Interviewer: The target is the iron-sulfur cluster repair di-iron protein from Phenylobacterium sp., possibly one domain of it: MRWAEPRPRFQANRRNPAMRAQTTRNHFDANPGEPVTANDRTRFDIPALVDHIVERYHRTHLRELPYAIGLARSVEELYADDPNCPIGLADHLTAMAEDLDAHQWREETMLFPMLRIGTPHCLNFVTRRMMEDHIDTELQIIRLRRLTKGYRPSFEAPFCWQALSALCRKLERDLREHARLEDEILYAMLPT

The starting design is a 63-residue minibinder: MSRRYRELRKKLLPIAKAFFDKGDKDAQDRLVSMLSKMGLSDDEIFDVFIELFKEWDKERRKK

The predicted pose of the binder on its target:
């Protein structure tokens, strides 16, 4: 039974919207290096941190994944006989993109607007669901690394395979920092 | 949007207002309990919270 409107569907060939140029990463943490606790809401510029996460990570993933999926399909079709070919990578990246799009839509539609409003909500159900998604993302990264043989294209691989490997390596790095900012900073400040 | 959803929303929205207006934890727990008893999964419950939030936020801005 459907109790809510469907979330927007991910489209692999969708043109990404232009990124906003606003960045505040210089000053959103007043005491860098200190562990973050629930008492630290005044330490951070929360709207700036949310803006940074959305523009640097949420929008970037949705821009880059369709391109990586296309490259993966081409590499799999053209180099299927190479023992290092990342067979199944395009399907895996597609699954990652779908899961990530749904996860980010839920954060942007309710959780981040609530954090911008700044009331001290106990959001245990909501944040538990988001942190569970980040565990699933870690499992997807492990498989991404396995499929790509640690992001190493075959010897003398053509440019499209080299570009694919570089994008997948960047995707892991970005997803780990994305999840760290959310779990270790943003959600760490919420009451339990 | 179905007629059944609209009728459910009328029952849930006052409880949701207590949560969104004041951070009332009992309201949050009551919403989760009611929806779980109706057989909704955690993902479906989350999406109902999103629809309730969208309605609450719309009404809040009309002031």
């Amino acid at each position: 039974m459907r109790w809510a409107e469907p979330r927007p569907r991910f489209q692999a060939n969708r043109r990404n919207p232009a990124m906003r140029a606003q960045t505040t990463r210089n000053h959103f943490d007043a005491n860098p290096g200190e562990p973050v606790t629930a008492n630290d809401r005044t330490r951070f510029d929360i709207p700036a941190l949310v803006d940074h996460i959305v523009e640097r990570y949420h929008r970037t993933h949705l821009r880059e994944l369709p391109y990586a999926i296309g490259l993966a399909r081409s590499v799999e079709e053209l180099y299927a006989d190479d023992p290092n070919c990342p067979i199944g990578l395009a399907d895996h990246l597609t699954a990652m993109a779908e899961d990530l799009d749904a996860h980010q839509w839920r954060e942007e539609t309710m959780l981040f607007p609530m954090l911008r409003i700044g009331t001290p909500h106990c959001l245990n159900f909501v944040t538990r669901r988001m942190m569970e998604d980040h565990i699933d993302t870690e499992l997807q990264i492990i498989r991404l690394r396995r499929l790509t043989k640690g992001y190493r294209p075959s010897f003398e691989a053509p440019f499209c395979w080299q570009a694919l490997s570089a994008l997948c390596r960047k995707l892991e790095r970005d997803l780990r920092e994305h999840a760290r900012l959310e779990d270790e900073i943003l959600y760490a400040m919420l009451p339990t | 949007m179905s007629r059944r959803y609209r009728e459910l929303r009328k029952k849930l929205l006052p409880i949701a207002k207590a949560f969104f207006d004041k951070g009332d934890k009992d309201a949050q727990d009551r919403l989760v309990s009611m929806l779980s008893k109706m057989g909704l999964s955690d993902d479906e419950i989350f999406d109902v919270f999103i629809e309730l939030f969208k309605e609450w936020d719309k009404e809040r801005r009309k002031k």

How does it sit?

Designer: These structures and binding effects are model predictions, so experiments might show otherwise. The binder's third helix lays Phe46, Phe49, Ile50 and Phe53 across a largely hydrophobic target surface around Met110, Met114 and Phe125. Its Asp43 and Asp47 form salt bridges with target Arg129 and Arg106, respectively. The first two helices reach the target loop from His121 to Leu123.

Interviewer: How would you describe the impact on binding of mutating the binder's phenylalanine 53 to leucine and tryptophan 56 to valine?

Designer: Strongly negative, most likely. These third-helix rings cover target Met110, Pro113, Met114 and Ile117, and without them no reliable pose emerges. The smaller side chains probably cannot span that patch. The starting design remains the incumbent, on which the next candidate is built.

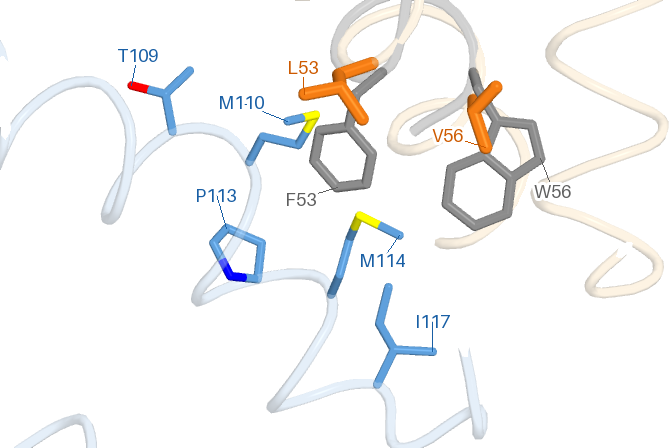
Phenylalanine 53 to leucine and tryptophan 56 to valine near target Met110, Met114 and Ile117, with old side chains gray, new ones orange and target residues blue. In every panel, a dashed line is a polar contact in that particular model; the text follows the consensus of the predictions, so the two can differ.

Interviewer: What would you expect phenylalanine 46 to asparagine and aspartate 47 to serine to do to binding, if anything?

Designer: Probably weaken it greatly. Binder Phe46 sits among target Met110, Phe125, Val126 and Met130, while Asp47 pairs with target Arg106. The candidate has no dependable placement, plausibly because a polar amide suits that greasy site poorly and serine lacks the charge.

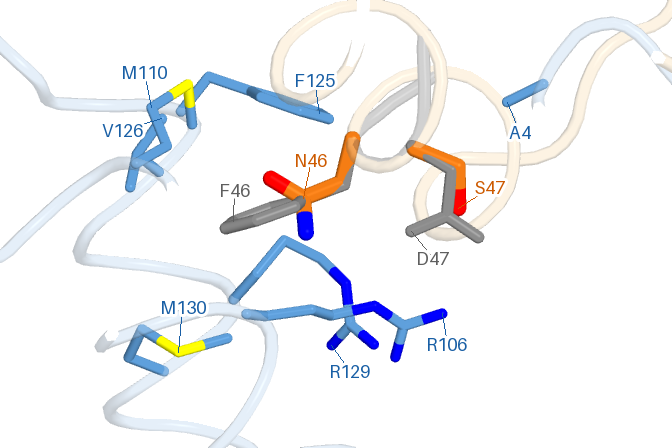
Phenylalanine 46 to asparagine and aspartate 47 to serine, overlaid near target Arg106, Met110 and Phe125.

Interviewer: Does leucine 40 to phenylalanine with phenylalanine 46 to valine weaken or strengthen the association?

Designer: It is predicted to strengthen it, and both mutations carry forward. Binder Val46 keeps target Arg106, Phe125 and Arg129 but gives up Met110, Val126 and Met130. Binder loop position 40 has no lasting target contact either way. Unlike asparagine, valine stays hydrophobic, though the contacts do not explain the gain.

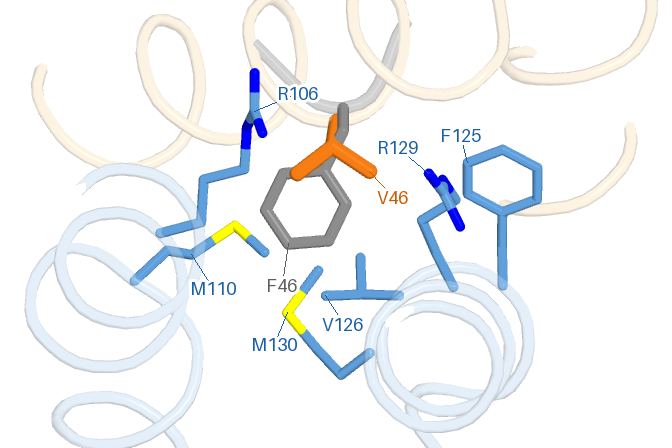
Phenylalanine 46 to valine beside target Arg106, Met110, Phe125 and Arg129.

Interviewer: Does the candidate with phenylalanine 19 to isoleucine, isoleucine 50 to valine and glutamate 51 to aspartate lose affinity?

Designer: No, it gains predicted affinity and becomes the incumbent. Binder Ile19 only grazes the target loop, where phenylalanine rested against Met114 and Leu123. Binder Val50 keeps isoleucine's partners, and position 51 stays unengaged. Elsewhere, binder Phe20 gains target Leu123, while Asp21 and Lys25 gain hydrogen bonds to target His121 and Thr192. Less bulk may let these neighbours settle.

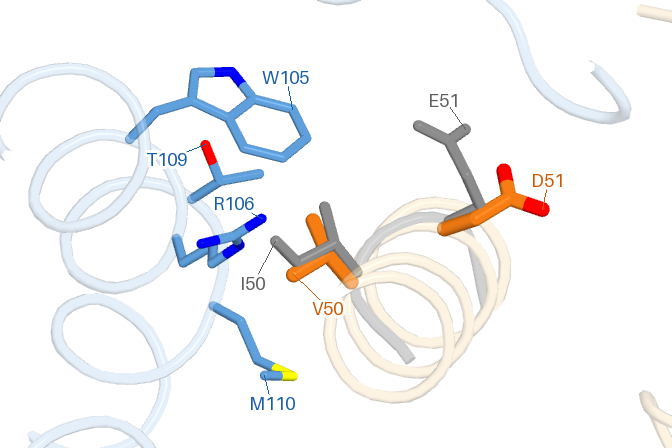
Isoleucine 50 to valine and glutamate 51 to aspartate near target Trp105, Arg106, Thr109 and Met110.

Interviewer: How would methionine 1 to histidine and phenylalanine 49 to tryptophan affect binding?

Designer: Very negatively, most likely. Binder Met1 only brushes the target, but Phe49 nestles against target Met110 and Val126. No convincing pose remains, perhaps because tryptophan's larger ring crowds the middle of the interface.

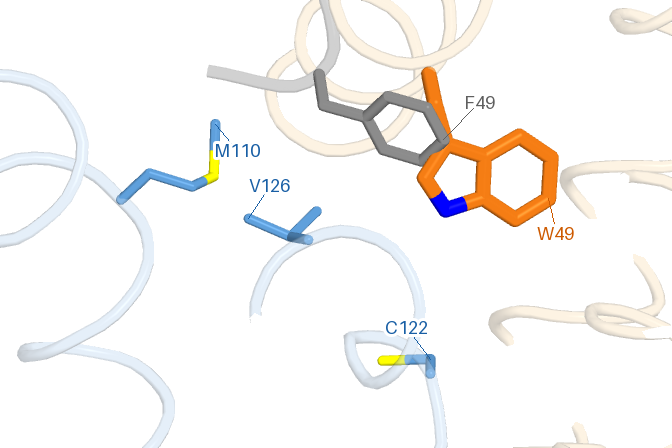
Phenylalanine 49 to tryptophan near target Met110, Cys122 and Val126.

Interviewer: What should aspartate 43 to glutamate, aspartate 47 to proline and lysine 54 to methionine do to binding?

Designer: Probably weaken it severely. In the incumbent, Asp43 pairs with target Arg129, Asp47 with target Arg7 and Arg106, and Lys54 touches target Thr109. The candidate cannot be placed reliably. Proline is my suspect, since it removes a charge and tends to disrupt helices.

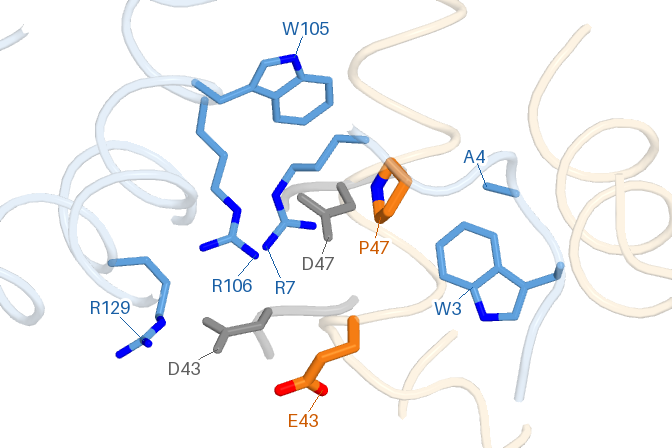
Aspartate 47 to proline and aspartate 43 to glutamate, overlaid near target Arg7, Arg106 and Arg129.

Interviewer: Does valine 46 to phenylalanine with lysine 54 to asparagine weaken or strengthen the association?

Designer: It weakens it in the model. The restored ring regains target Met110, Val126 and Met130, but binder Asn54 scarcely reaches target Thr109, and the hydrogen bonds to target His121 and Thr192 disappear. More packing at one spot may cost fit elsewhere, though either mutation could be responsible.

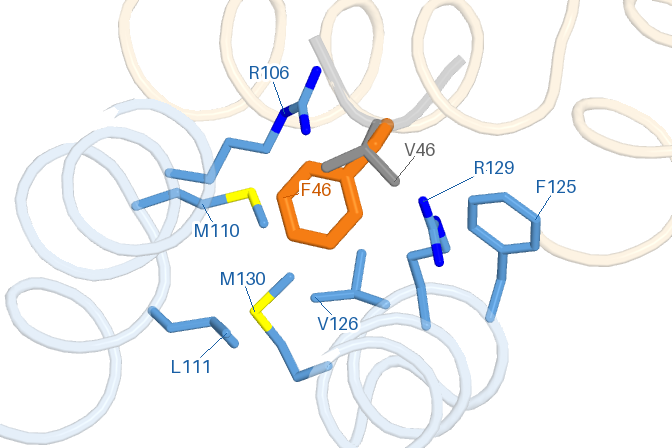
Valine 46 to phenylalanine among target Met110, Phe125, Val126 and Met130.

Interviewer: Is affinity lost with serine 2 to methionine and aspartate 43 to asparagine?

Designer: No, predicted affinity is about the same, and the incumbent stays. Binder Met2 leans on target Trp3, which serine only skimmed. Binder Asn43 gives up the salt bridge to target Arg129 but also relieves a like-charge approach to target Asp133, so those effects may cancel.

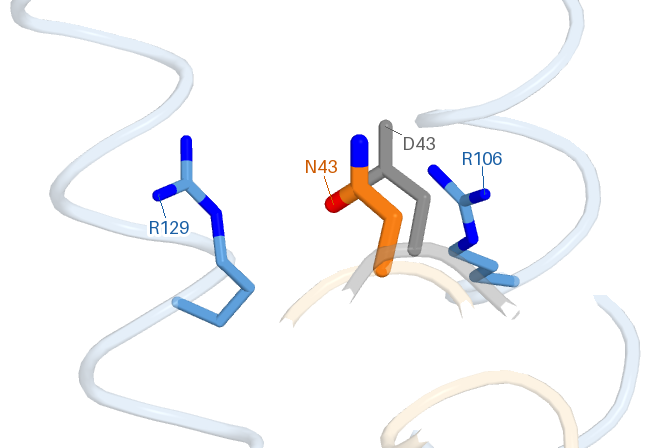
Aspartate 43 to asparagine beside target Arg106 and Arg129.

Interviewer: How would you describe the impact of phenylalanine 20 to methionine, glutamine 28 to phenylalanine and arginine 60 to alanine?

Designer: Sharply negative, most likely. Binder Phe20 covers target Met114 and Leu123, Gln28 hydrogen-bonds to the target backbone at Cys122 and Asn124, and Arg60 lies against target Ile117. No trustworthy pose survives. Phenylalanine cannot supply glutamine's hydrogen bonds, which may be part of the reason.

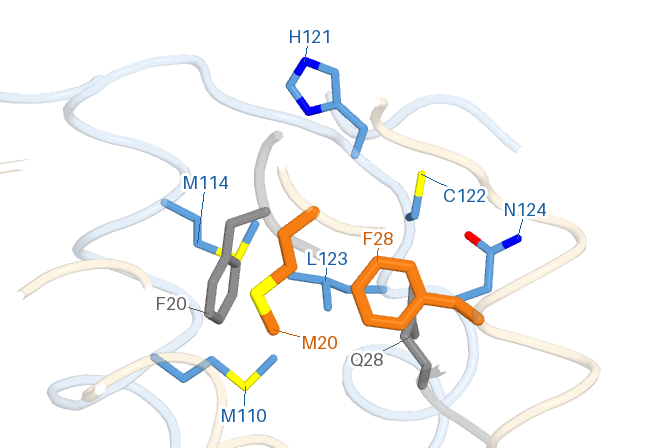
Glutamine 28 to phenylalanine and phenylalanine 20 to methionine near target Met114, Cys122, Leu123 and Asn124.

Interviewer: What do you expect from phenylalanine 20 to methionine with glycine 23 to glutamine?

Designer: Probably much weaker binding. Binder Met20 meets target Cys122 instead of Met114 and Leu123, and the binder's loop residue Gln23 makes only glancing contact, as glycine did. The hydrogen bonds to target His121 and Thr192 also go. A flexible chain seems a poor substitute for the ring.

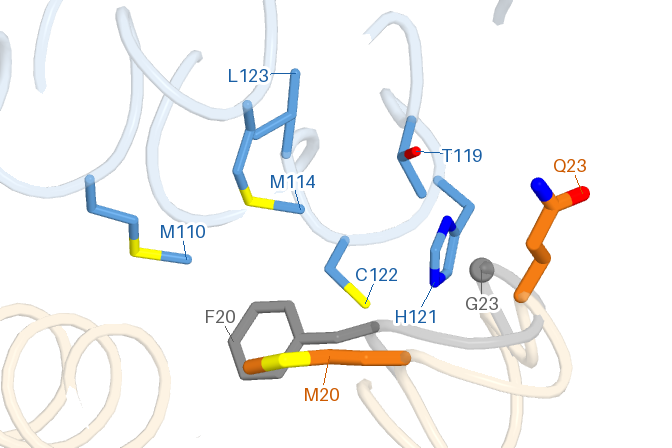
Phenylalanine 20 to methionine and glycine 23 to glutamine near target Met114, His121, Cys122 and Leu123.

Interviewer: Do methionine 1 to glutamine, glutamate 44 to arginine and aspartate 47 to serine weaken or strengthen the association?

Designer: They are predicted to weaken it greatly. Binder positions 1 and 44 let go of target Trp3, and Ser47 cannot keep the salt bridges to target Arg7 and Arg106. Removing acids while adding an arginine probably suits this positively charged area badly.

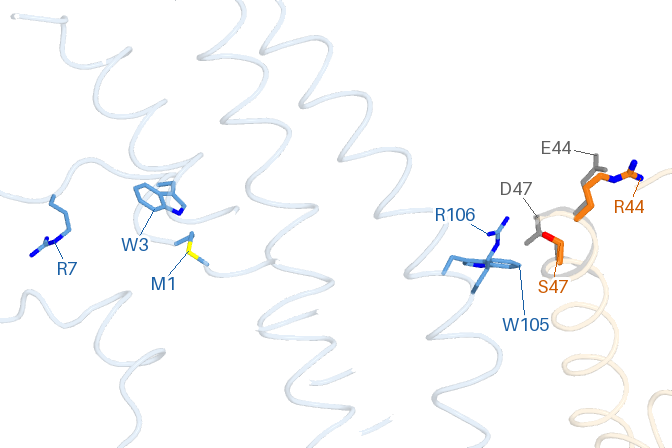
Aspartate 47 to serine and glutamate 44 to arginine near target Trp3, Arg7 and Arg106.

Interviewer: Does the candidate with glycine 23 to histidine and aspartate 43 to tyrosine lose affinity?

Designer: Yes, computed affinity falls. Binder His23 now rests on target His121, and Tyr43 trades the bridge to target Arg129 for a hydrogen bond to Asp133. However, binder Phe20 loses target Leu123, and Asp21 loses its bond to target His121. The added bulk may unsettle the hold on that loop.

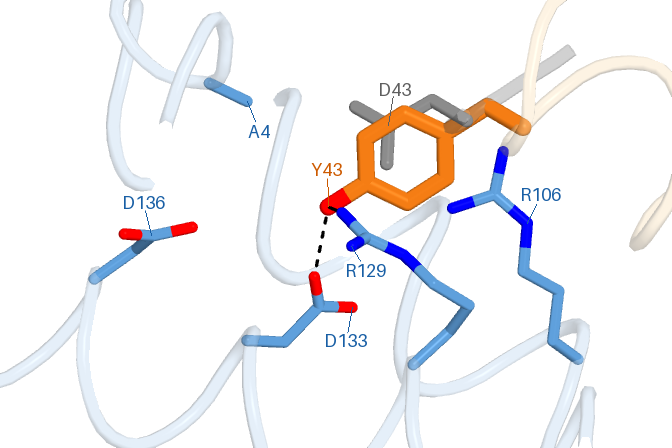
Aspartate 43 to tyrosine near target Ala4, Arg106, Arg129 and Asp133.

Interviewer: What is the impact on binding of glutamine 28 to leucine and arginine 60 to methionine?

Designer: Heavily negative, most likely, with no credible pose. Methionine could plausibly replace arginine against target Ile117, but leucine has no amide for the backbone of target Cys122 and Asn124. I suspect binder position 28, although it has not changed alone.

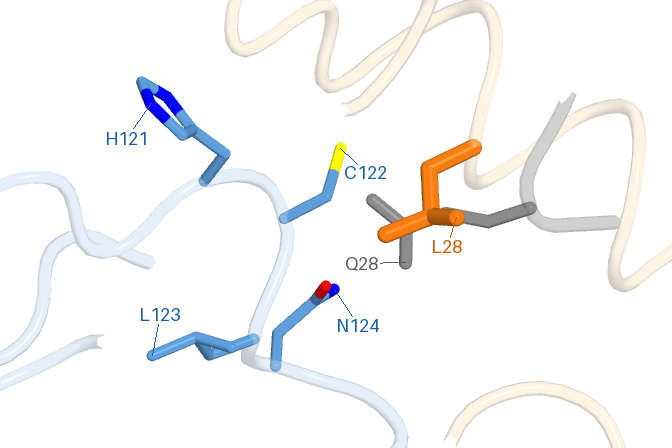
Glutamine 28 to leucine beside target His121, Cys122, Leu123 and Asn124.

Interviewer: What would valine 32 to methionine and phenylalanine 40 to tyrosine do to binding, if anything?

Designer: Probably weaken it a great deal. In the binder's second helix, Met32 still meets target Phe125, while Tyr40 drops a contact with target Trp3 that Phe40 makes in the incumbent. Binder Phe20 also loses target Met114 and Leu123. The longer methionine may push the surfaces apart.

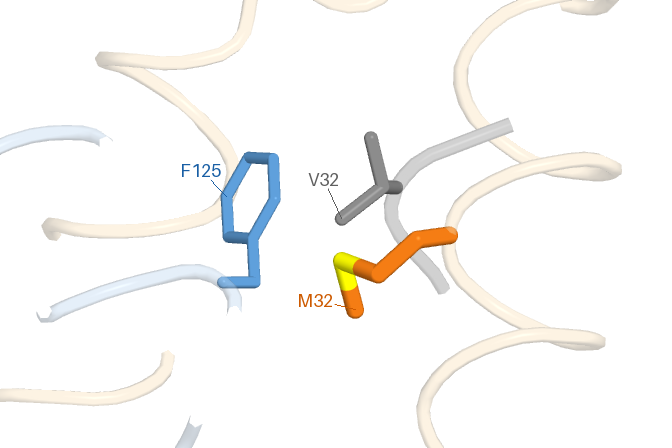
Valine 32 to methionine beside target Phe125.

Interviewer: Does aspartate 43 to asparagine with lysine 54 to leucine weaken or strengthen the association?

Designer: It strengthens it in the model, and both mutations are kept. Binder Asn43 stays against target Arg106, shedding both the attraction to Arg129 and the repulsion from Asp133. Binder Leu54 touches target Thr109, as lysine did. Since the earlier Asn43 candidate changed little, leucine is the likelier contributor, perhaps by offering threonine's methyl group a nonpolar, helix-friendly partner.

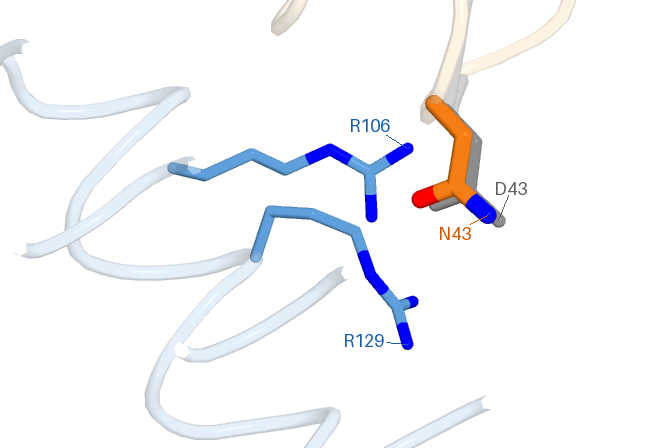
Aspartate 43 to asparagine near target Arg106 and Arg129.

Interviewer: Is affinity lost with phenylalanine 20 to leucine, glutamine 28 to glycine and leucine 54 to serine?

Designer: Yes, a large loss is predicted, and the binder shifts. Its Leu20 only grazes target Pro113, Gly28 loses glutamine's hydrogen bonds to the target loop, and Ser54 meets target Trp105 instead of Thr109. Trimming several anchors together probably lets it slide.

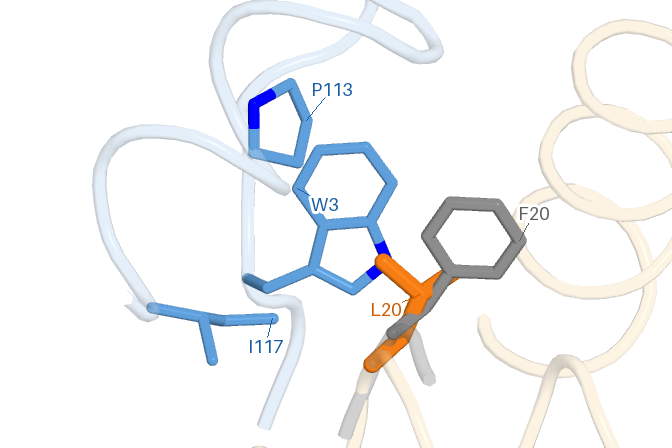
Phenylalanine 20 to leucine near target Trp3, Pro113 and Ile117.

Interviewer: How would you describe the impact of phenylalanine 20 to glutamine and phenylalanine 49 to alanine?

Designer: Strongly negative, most likely. Binder Gln20 merely brushes target Met114 and loses Leu123, while Ala49 keeps target Met110 but no longer reaches Val126. Both mutations presumably leave hydrophobic target surface poorly covered.

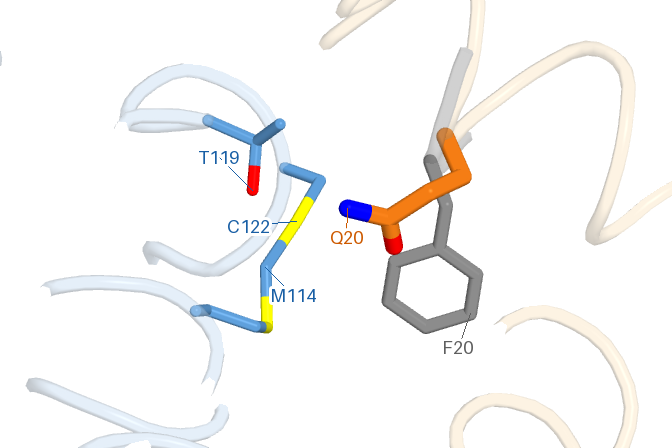
Phenylalanine 20 to glutamine near target Met114, Thr119 and Cys122.

Interviewer: Which design comes out best overall?

Designer: The incumbent carrying Ile19, Phe40, Asn43, Val46, Val50, Asp51 and Leu54. It is predicted to bind far better than the start, with a confidently modelled interface: MSRRYRELRKKLLPIAKAIFDKGDKDAQDRLVSMLSKMGFSDNEIVDVFVDLFLEWDKERRKK

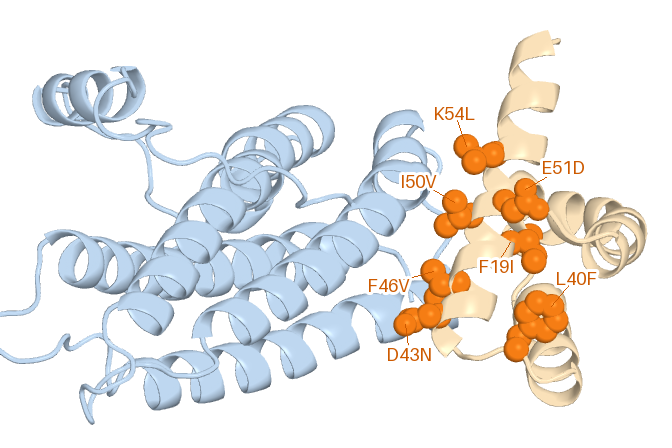
The final complex, with the target pale blue, the binder pale orange and side chains that differ from the start as orange spheres.

Interviewer: What does this target want from a binder?

Designer: Mutations come in groups here, so individual roles are inferred. The predictions favor phenylalanine at binder positions 20, 49 and 53, covering the target surface around Met110, Met114, Leu123 and Val126. They favor compact valines at binder positions 32 and 46 against target Phe125, and a valine at 50 and leucine at 54 beside target Thr109.

Among polar contacts, they favor binder Gln28 bonding to the target loop's backbone and Asp47 pairing with target Arg106. Binder position 43, which lies between opposite charges, can be neutral.

They argue against proline in the third helix, shrinking the central rings, enlarging binder positions 32 or 49, and adding positive charge near the target's arginines. They also disfavor extra contacts that come at the expense of the hold on the target loop around His121.